# Designing a nanobody against a Photosystem II S4 domain protein

Our target is a Photosystem II S4 domain protein from Halanaerobiales.

Target sequence: MFNKEKLLSHLDSKEASNVDKILDKAELALIDHKPTFTDFLNPRQLYIAKPVLAQIRDLKYLEYGGYNKAERKMLALVPDYYIPDMIDPPLTVLNITGQFKFQQVSHRDFLGAILGTGIKRKKVGDLVLYKKGCQAIIAEQIKDFIMLNLEQVHQIGVQVEEISTTELRIEPQRTKEIRDTVASLRLDSVASSGFSTSRSKMSKQIEKGSVKVNWKIVDDTSYMVDTDDILSIRGRGRVEIDEILGKSRRGRIKLRLKRYL

Starting nanobody, numbered sequentially along the chain: QVQLQESGGGLVQAGGSLRLSCAASGRTYIIKRMGWFRQAPGKEREFVAAISRSGSSTNYADSVKGRFTISRDNAKNTVYLQMNSLKPEDTAVYYCAASVGGLSPFFWVYWGQGTQVTVSS

Predicted starting complex, target first:
Amino acid sequence: MFNKEKLLSHLDSKEASNVDKILDKAELALIDHKPTFTDFLNPRQLYIAKPVLAQIRDLKYLEYGGYNKAERKMLALVPDYYIPDMIDPPLTVLNITGQFKFQQVSHRDFLGAILGTGIKRKKVGDLVLYKKGCQAIIAEQIKDFIMLNLEQVHQIGVQVEEISTTELRIEPQRTKEIRDTVASLRLDSVASSGFSTSRSKMSKQIEKGSVKVNWKIVDDTSYMVDTDDILSIRGRGRVEIDEILGKSRRGRIKLRLKRYL
Amino acid sequence: QVQLQESGGGLVQAGGSLRLSCAASGRTYIIKRMGWFRQAPGKEREFVAAISRSGSSTNYADSVKGRFTISRDNAKNTVYLQMNSLKPEDTAVYYCAASVGGLSPFFWVYWGQGTQVTVSS
């Protein structure tokens, strides 16, 4: 159907293996002339897969995560004549509620409880926490299993009911614009600006492996970043390189960053 | 698939101007950026300019900054490269390209056939 070896040749072995499974589903969709769906992919898997899939003639891919800004998404892999109305992604939402107002229960606690029933991470999309509990986006095929087997989260008894994606309680993403000038597009320079820390401290965090570029660890302080790159540090959030605005007379680079709050 | 069609190349004297156009057709919704690359005889293909889908972000190679301007018409899915103050060293085949991501070579997936620009002294 298409040359998988050529399509994967620029990826490391782990990433190539993940995309290879996606390509198998793409090939099946073209052979059978009907949609196939991946499990939920993380942002890195999506980042790597999309340019590869874009190269395949006669294929269209669509992303579904339950809401517009979802981080974890399934891909629908379809013949290129499909339109969104023809596609019914196999995901749903479970509303997990209990007496959480008297105890702090975290994202990790909800995820741990779901996975503790025996469900694989790839069957679970985003978890949307709110005062009464959690709205979990999940693969349709596991809904009855979770509804039967999920009895408590962090020792608090829960009720589980299916709800529509239109009932999701999605809060608007808050961001802050940062305009700055840097000597170069080196990771240490741009990240220190975006996270408001000294270049020396940022260099140490990078060398420790604490910094990700596009959801992959980069420990090279001189790594060159670019427009639309996403920088992240655990516990400190994310910075997007929104625009490279130009150079000053002294050759410094003007840029605009978006800090996610 | 995405098809890119360049036009506007030709012969011009040094100091002159040309305007290149590139019309995109097909599945253009996956395009995040469009841009121009060039390849002179015996040289590697080099980046010239890029513009984001919204038009809000532009990037230029140092060799053309101040002389070349990239713009776009979203209604026509067309990008333009206005080339002013042309020099003989600007002589090359100019390729329109489309990126499905950032500026990294990995994302430039779609390419036009190229249009010749020749700048005589």

All the structures we will discuss are models, and every effect on binding is a computed estimate that has not been tested in the laboratory.

## Thr58Asn, Gly101Ala and Tyr110Phe

Our first variant combines Thr58Asn in CDR2 with Gly101Ala and Tyr110Phe in CDR3, and it is predicted to bind worse than its parent, the starting nanobody. Neither molecule settles into a reliable position on the target, so we have no contacts to explain the difference. We keep the starting sequence.

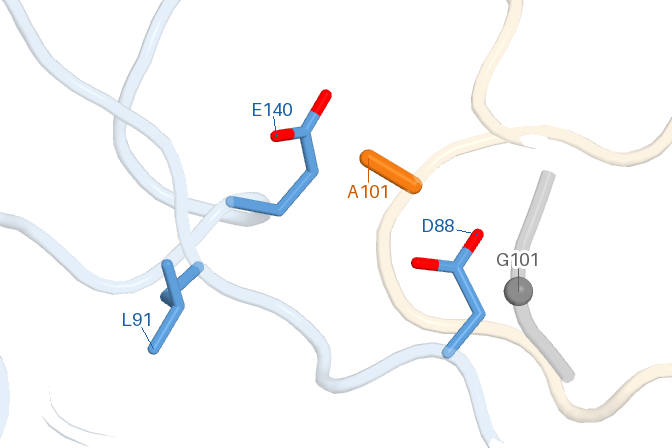
Gly101Ala near target Asp88, Leu91 and Glu140, with the old binder laid onto the new pose; in the close-ups, old side chains are gray, new ones orange and target residues blue. Throughout, dashed lines are the polar contacts of just the one model drawn; the discussion ignores those that don't recur across predictions.

## Ser104Arg

Next comes a single substitution in CDR3, Ser104Arg, which gives a large predicted gain. The nanobody now has a well-defined place on the target. Arg104 forms a salt bridge with target Asp229, lies against Tyr223, and hydrogen bonds to that tyrosine and to the backbone of Met224.

Why might arginine suit this site? Its long side chain ends in a flat, positively charged group that can donate several hydrogen bonds while resting on an aromatic ring. Serine has neither the reach nor the charge. This variant becomes the parent.

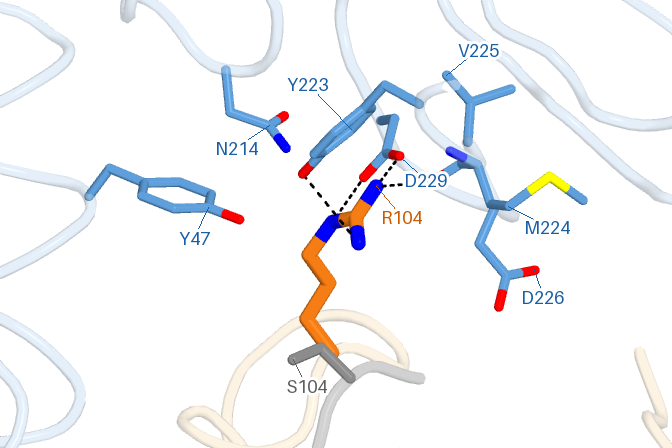
Ser104Arg among target Tyr47, Asn214, Tyr223, Met224, Val225, Asp226 and Asp229.

## Arg104Ser, Phe106Arg and Trp108Phe

Staying in CDR3, we take Arg104Ser, Phe106Arg and Trp108Phe together. They are expected to reduce affinity sharply, and the placement becomes uncertain again. The arginine at 104 is gone, and a charge replaces Phe106, which sat against target His10, Ile48 and Pro51, a largely nonpolar patch. Trp108 had no consistent contact to lose. Either of the first two changes could be costly, and the parent stays.

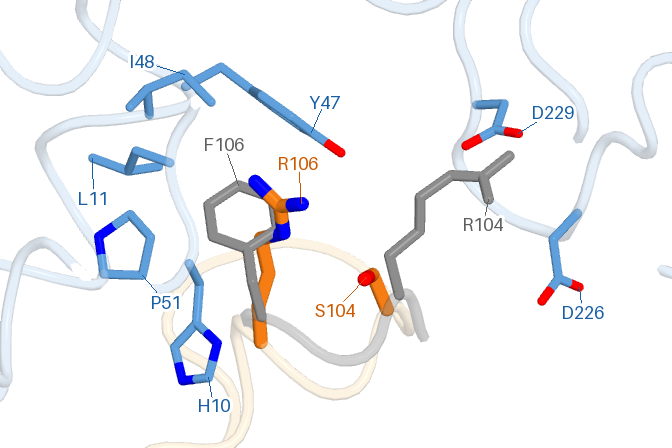
Phe106Arg and Arg104Ser with target His10, Leu11, Tyr47, Ile48, Pro51, Asp226 and Asp229.

## Arg27Tyr, Val100Leu and Leu103Ser

With Arg27Tyr in CDR1 and Val100Leu and Leu103Ser in CDR3, the variant scores far below the parent. It has no dependable binding mode, so we can only ask what was disturbed. Arg27 hydrogen bonded to the target backbone at Ala54 and Leu59, Val100 rested on Pro51 and Ala54, and Leu103 leaned against Asp226. All three were at the interface, and we cannot single one out. None of the substitutions is kept.

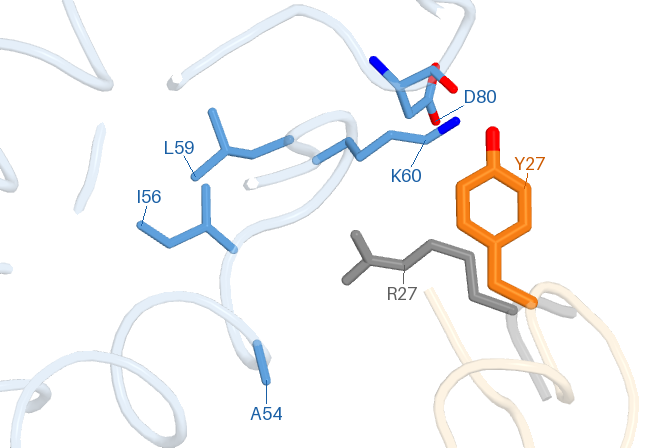
Arg27Tyr, with the variant laid onto the earlier design's pose, near target Ala54, Ile56, Leu59, Lys60 and Asp80.

## Arg27Lys, Ile30Tyr and Ser56Gly

Now consider Arg27Lys and Ile30Tyr in CDR1, with Ser56Gly in CDR2. This variant is predicted to bind much better. Tyr30 keeps the isoleucine's contacts with target Ala54 and Tyr61 and adds a hydrogen bond to the Tyr61 backbone. Lys27 gives up the arginine's backbone hydrogen bonds and only grazes target Asp58, while binder position 56 brushes Glu243 both before and after.

Tyrosine, with a broad ring and a polar tip, is a plausible source of the gain, although it is never tested alone. All three substitutions go into the new parent.

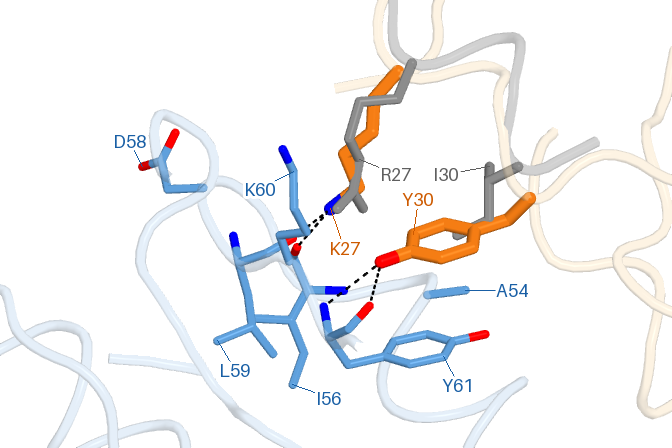
Ile30Tyr and Arg27Lys beside target Ala54, Ile56, Asp58, Leu59, Lys60 and Tyr61.

## Lys27Arg, Tyr29Lys and Tyr110Phe

Combining Lys27Arg and Tyr29Lys in CDR1 with Tyr110Phe in CDR3 brings a predicted loss. Arg27 actually gains a salt bridge to target Asp80 and a hydrogen bond to the Leu59 backbone. But position 29, where tyrosine lightly touched target Lys60 and Asp80, now holds a positive charge close to Lys60. And Phe110, lacking a hydroxyl, loses the hydrogen bond to the Ala54 backbone and most of its contact there. These costs may outweigh the new salt bridge. We stay with the parent.

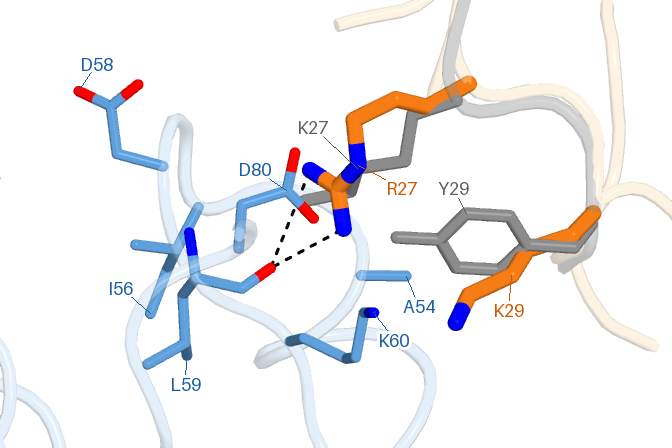
Lys27Arg and Tyr29Lys near target Ala54, Ile56, Asp58, Leu59, Lys60 and Asp80.

## Tyr30Arg, Gly56Ser and Val100Leu

The next variant carries Tyr30Arg, Gly56Ser and Val100Leu, and it scores well below the parent. Arg30 still lies against target Tyr61 and hydrogen bonds to it, but the contact with Ala54 disappears. Where Val100 sat snugly on Pro51, leucine only skims Lys50, Pro51 and Ala54. Ser56 remains at the fringe, by target Glu243. Looser packing on this target helix may explain the drop, and we discard the variant.

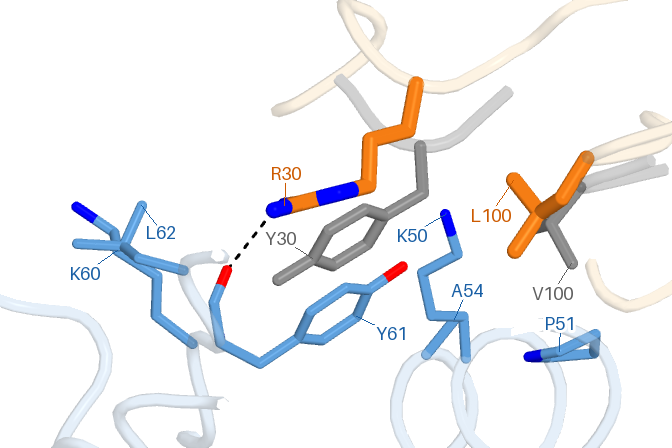
Tyr30Arg and Val100Leu with target Lys50, Pro51, Ala54, Lys60, Tyr61 and Leu62.

## Gly101Arg

On its own, Gly101Arg in CDR3 is expected to reduce affinity greatly. The glycine just reaches target Asp228, so you might imagine a salt bridge forming, yet the model can no longer place the nanobody with confidence. Perhaps the loop needs a backbone shape that glycine adopts more easily, which would also fit the earlier loss involving alanine here. Gly101 stays.

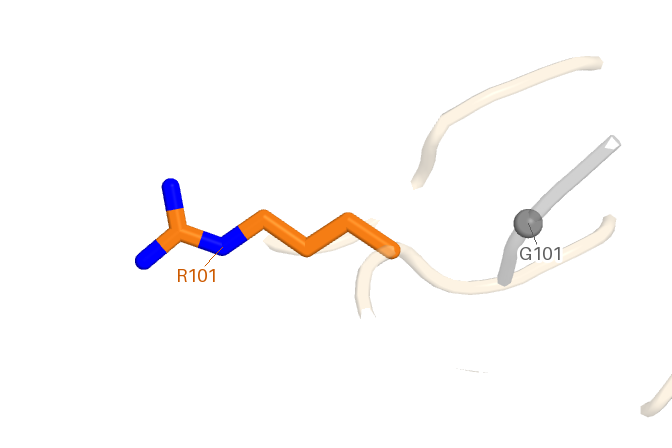
Gly101Arg, with the variant laid onto the earlier design's pose and no target residue close enough to be drawn.

## Tyr30Asp, Gly101Ala and Tyr110Phe

Tyr30Asp, Gly101Ala and Tyr110Phe together produce a large predicted loss, with no clear docking position. A short, charged aspartate is a poor stand-in for the ring that covered target Ala54 and Tyr61. We also give up the glycine at 101 and the hydroxyl of Tyr110, which hydrogen bonded to the Ala54 backbone. Any of these could contribute, and the parent is unchanged.

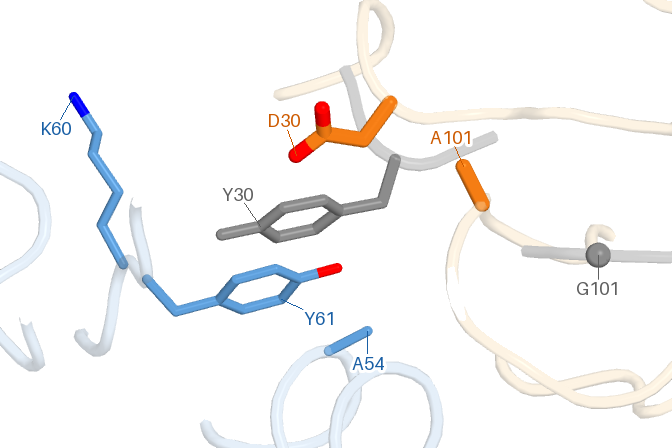
Tyr30Asp and Gly101Ala, with the variant laid onto the earlier design's pose, near target Ala54, Lys60 and Tyr61.

## Arg33Lys, Ser57Thr and Phe106Leu

Here each CDR receives one substitution: Arg33Lys, Ser57Thr and Phe106Leu. The result is predicted to bind better. Lys33 preserves the arginine's salt bridge with target Asp228, and Thr57 loses a marginal contact with Glu243. At binder position 106, phenylalanine touched target His10, Leu11, Ile48 and Pro51, whereas leucine sits against Tyr47 and Pro51.

The smaller side chain may fit the helix more comfortably, but the contacts alone do not account for the gain. We carry all three forward.

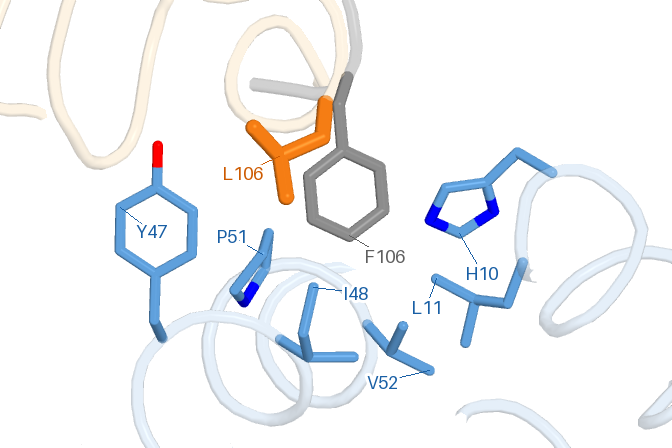
Phe106Leu among target His10, Leu11, Tyr47, Ile48, Pro51 and Val52.

## Tyr29Glu, Arg104Met and Val109Ser

A variant with Tyr29Glu, Arg104Met and Val109Ser is predicted to bind far worse, and its position on the target is unresolved. Methionine is long, but it cannot supply the arginine's salt bridge to target Asp229 or donate its hydrogen bonds. Serine offers less surface than Val109, which lay against target Pro51 and Gln55. Glutamate might have paired with target Lys60, where Tyr29 rested, but we see no sign of a benefit. We retain the parent.

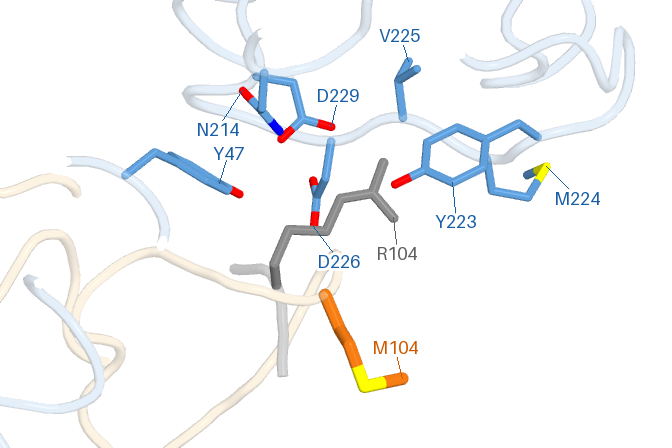
Arg104Met with target Tyr47, Asn214, Tyr223, Met224, Val225, Asp226 and Asp229.

## Gly102Phe, Leu103Tyr and Phe107Ser

Within CDR3, Gly102Phe, Leu103Tyr and Phe107Ser are expected to reduce affinity substantially. No trustworthy complex emerges. In the parent, Gly102 and Leu103 lightly touch the target around Asp226 to Asp228, so two aromatic rings could crowd that approach. Meanwhile, serine removes the ring that Phe107 pressed against target Tyr47 and Pro51. The variant is set aside.

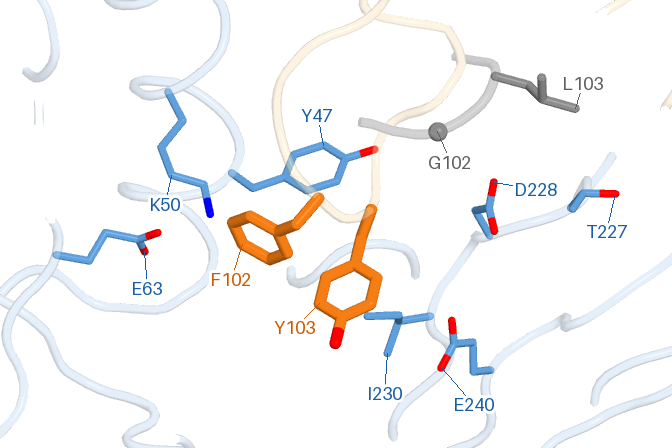
Leu103Tyr and Gly102Phe, with the variant laid onto the earlier design's pose, near target Tyr47, Lys50, Glu63, Thr227, Asp228, Ile230 and Glu240.

## Tyr30Phe, Arg104Ser and Val109Thr

Taking Tyr30Phe, Arg104Ser and Val109Thr, we get a steep predicted loss and an ill-defined complex. Phenylalanine removes the hydroxyl from the binder residue facing target Tyr61, and threonine adds one beside Pro51 and Gln55. Both are modest changes in shape. The likeliest cause is the loss of Arg104, whose effect we have seen in isolation, so we learn little about the other two. The parent stands.

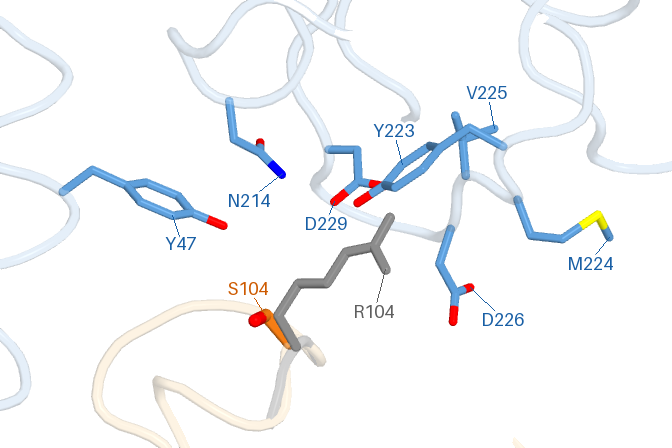
Arg104Ser, with the variant laid onto the earlier design's pose, near target Tyr47, Asn214, Tyr223, Met224, Val225, Asp226 and Asp229.

## Tyr110Pro

The single substitution Tyr110Pro scores far below the parent. Tyrosine lay against target Ala54 and hydrogen bonded to its backbone, while proline makes no lasting contact and may also distort the end of CDR3. Both phenylalanine and proline lack the hydroxyl, and every variant carrying either one here has scored below its parent, which suggests that the hydrogen bond matters. We keep Tyr110.

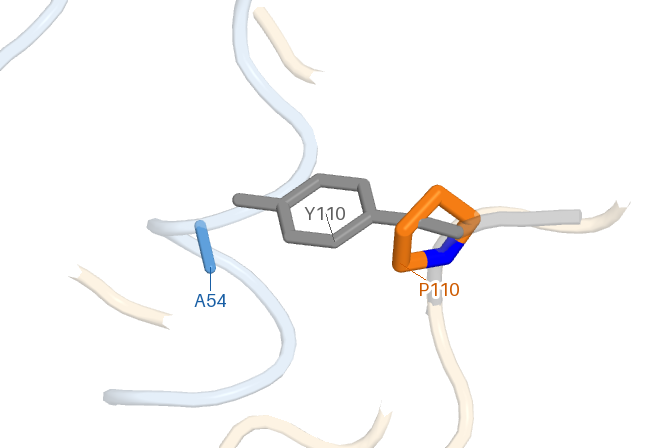
Tyr110Pro beside target Ala54.

## Tyr29Phe, Asn59Leu and Leu106Phe

Putting Tyr29Phe, Asn59Leu in CDR2 and Leu106Phe into the nanobody gives a large predicted loss. Phe29 no longer rests on target Lys60, and the new leucine at 59 loses a faint contact with target Thr227. Phe106 touches His10 and Pro51 but leaves Tyr47. Binder Leu103 does settle against target Asp226, evidently without making up the difference. The outcome fits a preference for leucine at 106, though it does not isolate one. The parent remains.

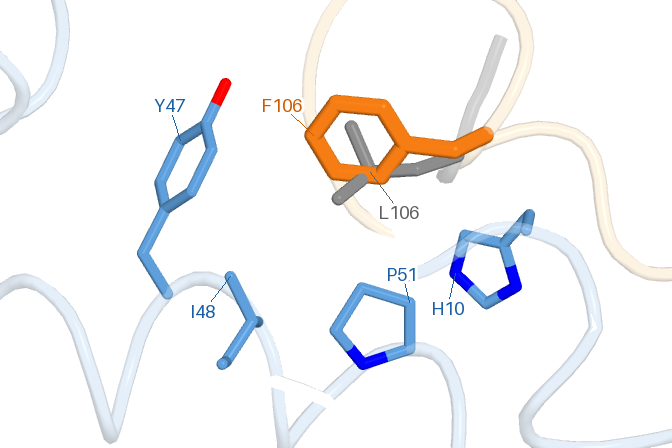
Leu106Phe with target His10, Tyr47, Ile48 and Pro51.

## Arg104Ser, Leu106Gly and Phe107Tyr

With Arg104Ser, Leu106Gly and Phe107Tyr, the nanobody is predicted to bind much worse and has no reliable placement. Serine again gives up the network around target Tyr223 and Asp229. Leu106 and Phe107 both covered target Tyr47 and Pro51; glycine removes one side chain, and tyrosine makes the other more polar. Losing the arginine could be enough by itself, and we keep the parent.

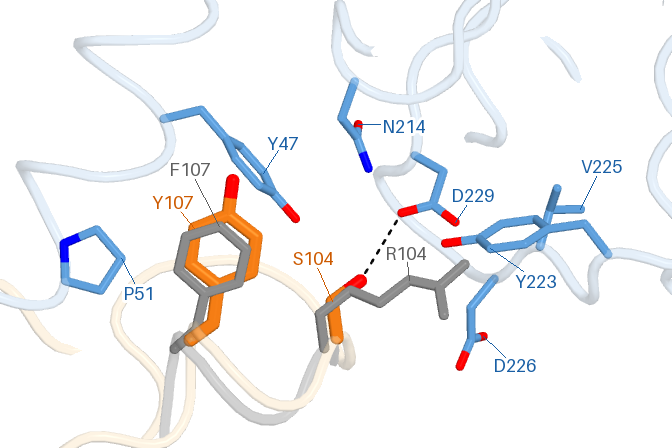
Arg104Ser and Phe107Tyr with target Tyr47, Pro51, Asn214, Tyr223, Val225, Asp226 and Asp229.

## The resulting design

Our best design carries Arg27Lys, Ile30Tyr, Arg33Lys, Ser56Gly, Ser57Thr, Ser104Arg and Phe106Leu. It is predicted to bind far better than the starting nanobody, with a confidently modeled interface.

Its sequence is: QVQLQESGGGLVQAGGSLRLSCAASGKTYYIKKMGWFRQAPGKEREFVAAISRSGGTTNYADSVKGRFTISRDNAKNTVYLQMNSLKPEDTAVYYCAASVGGLRPLFWVYWGQGTQVTVSS

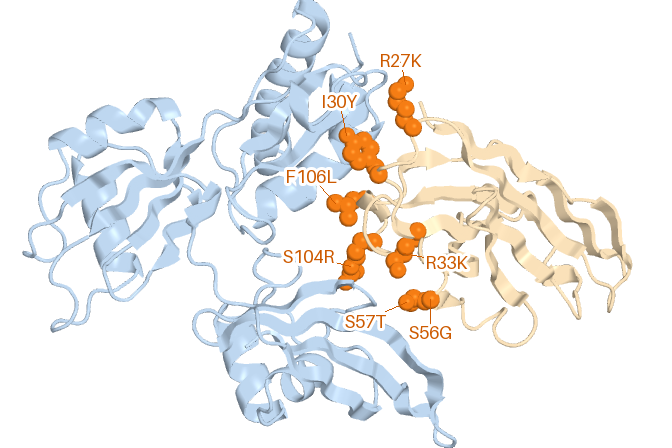
The whole final complex, with the target pale blue, the binder pale orange and the side chains that differ from the start as orange spheres.

## What this target wants from a binder

Above all, the predictions favor arginine at binder position 104, meeting target Tyr223, Met224 and Asp229. Next they favor nonpolar cover for the target helix around Tyr47, Pro51 and Ala54, supplied by Val100, Leu106, Phe107 and Val109. Tyrosines at 30 and 110 combine packing with hydrogen bonds to the target backbone at Tyr61 and Ala54, respectively, and Tyr29 rests on target Lys60.

Complementary charges complete the final model. Binder Lys27 pairs with target Asp80, Lys33 with target Asp228, and framework Asp62 with target Lys247, although none of these pairs is tested alone.

The predictions argue most directly against losing Arg104, putting arginine in place of Gly101, or putting proline at 110. More tentatively, since these changes come in groups, they disfavor a positive charge beside target Lys60, bulky rings at 102 and 103, leucine at 100, and tiny or polar side chains at 106, 107 and 109.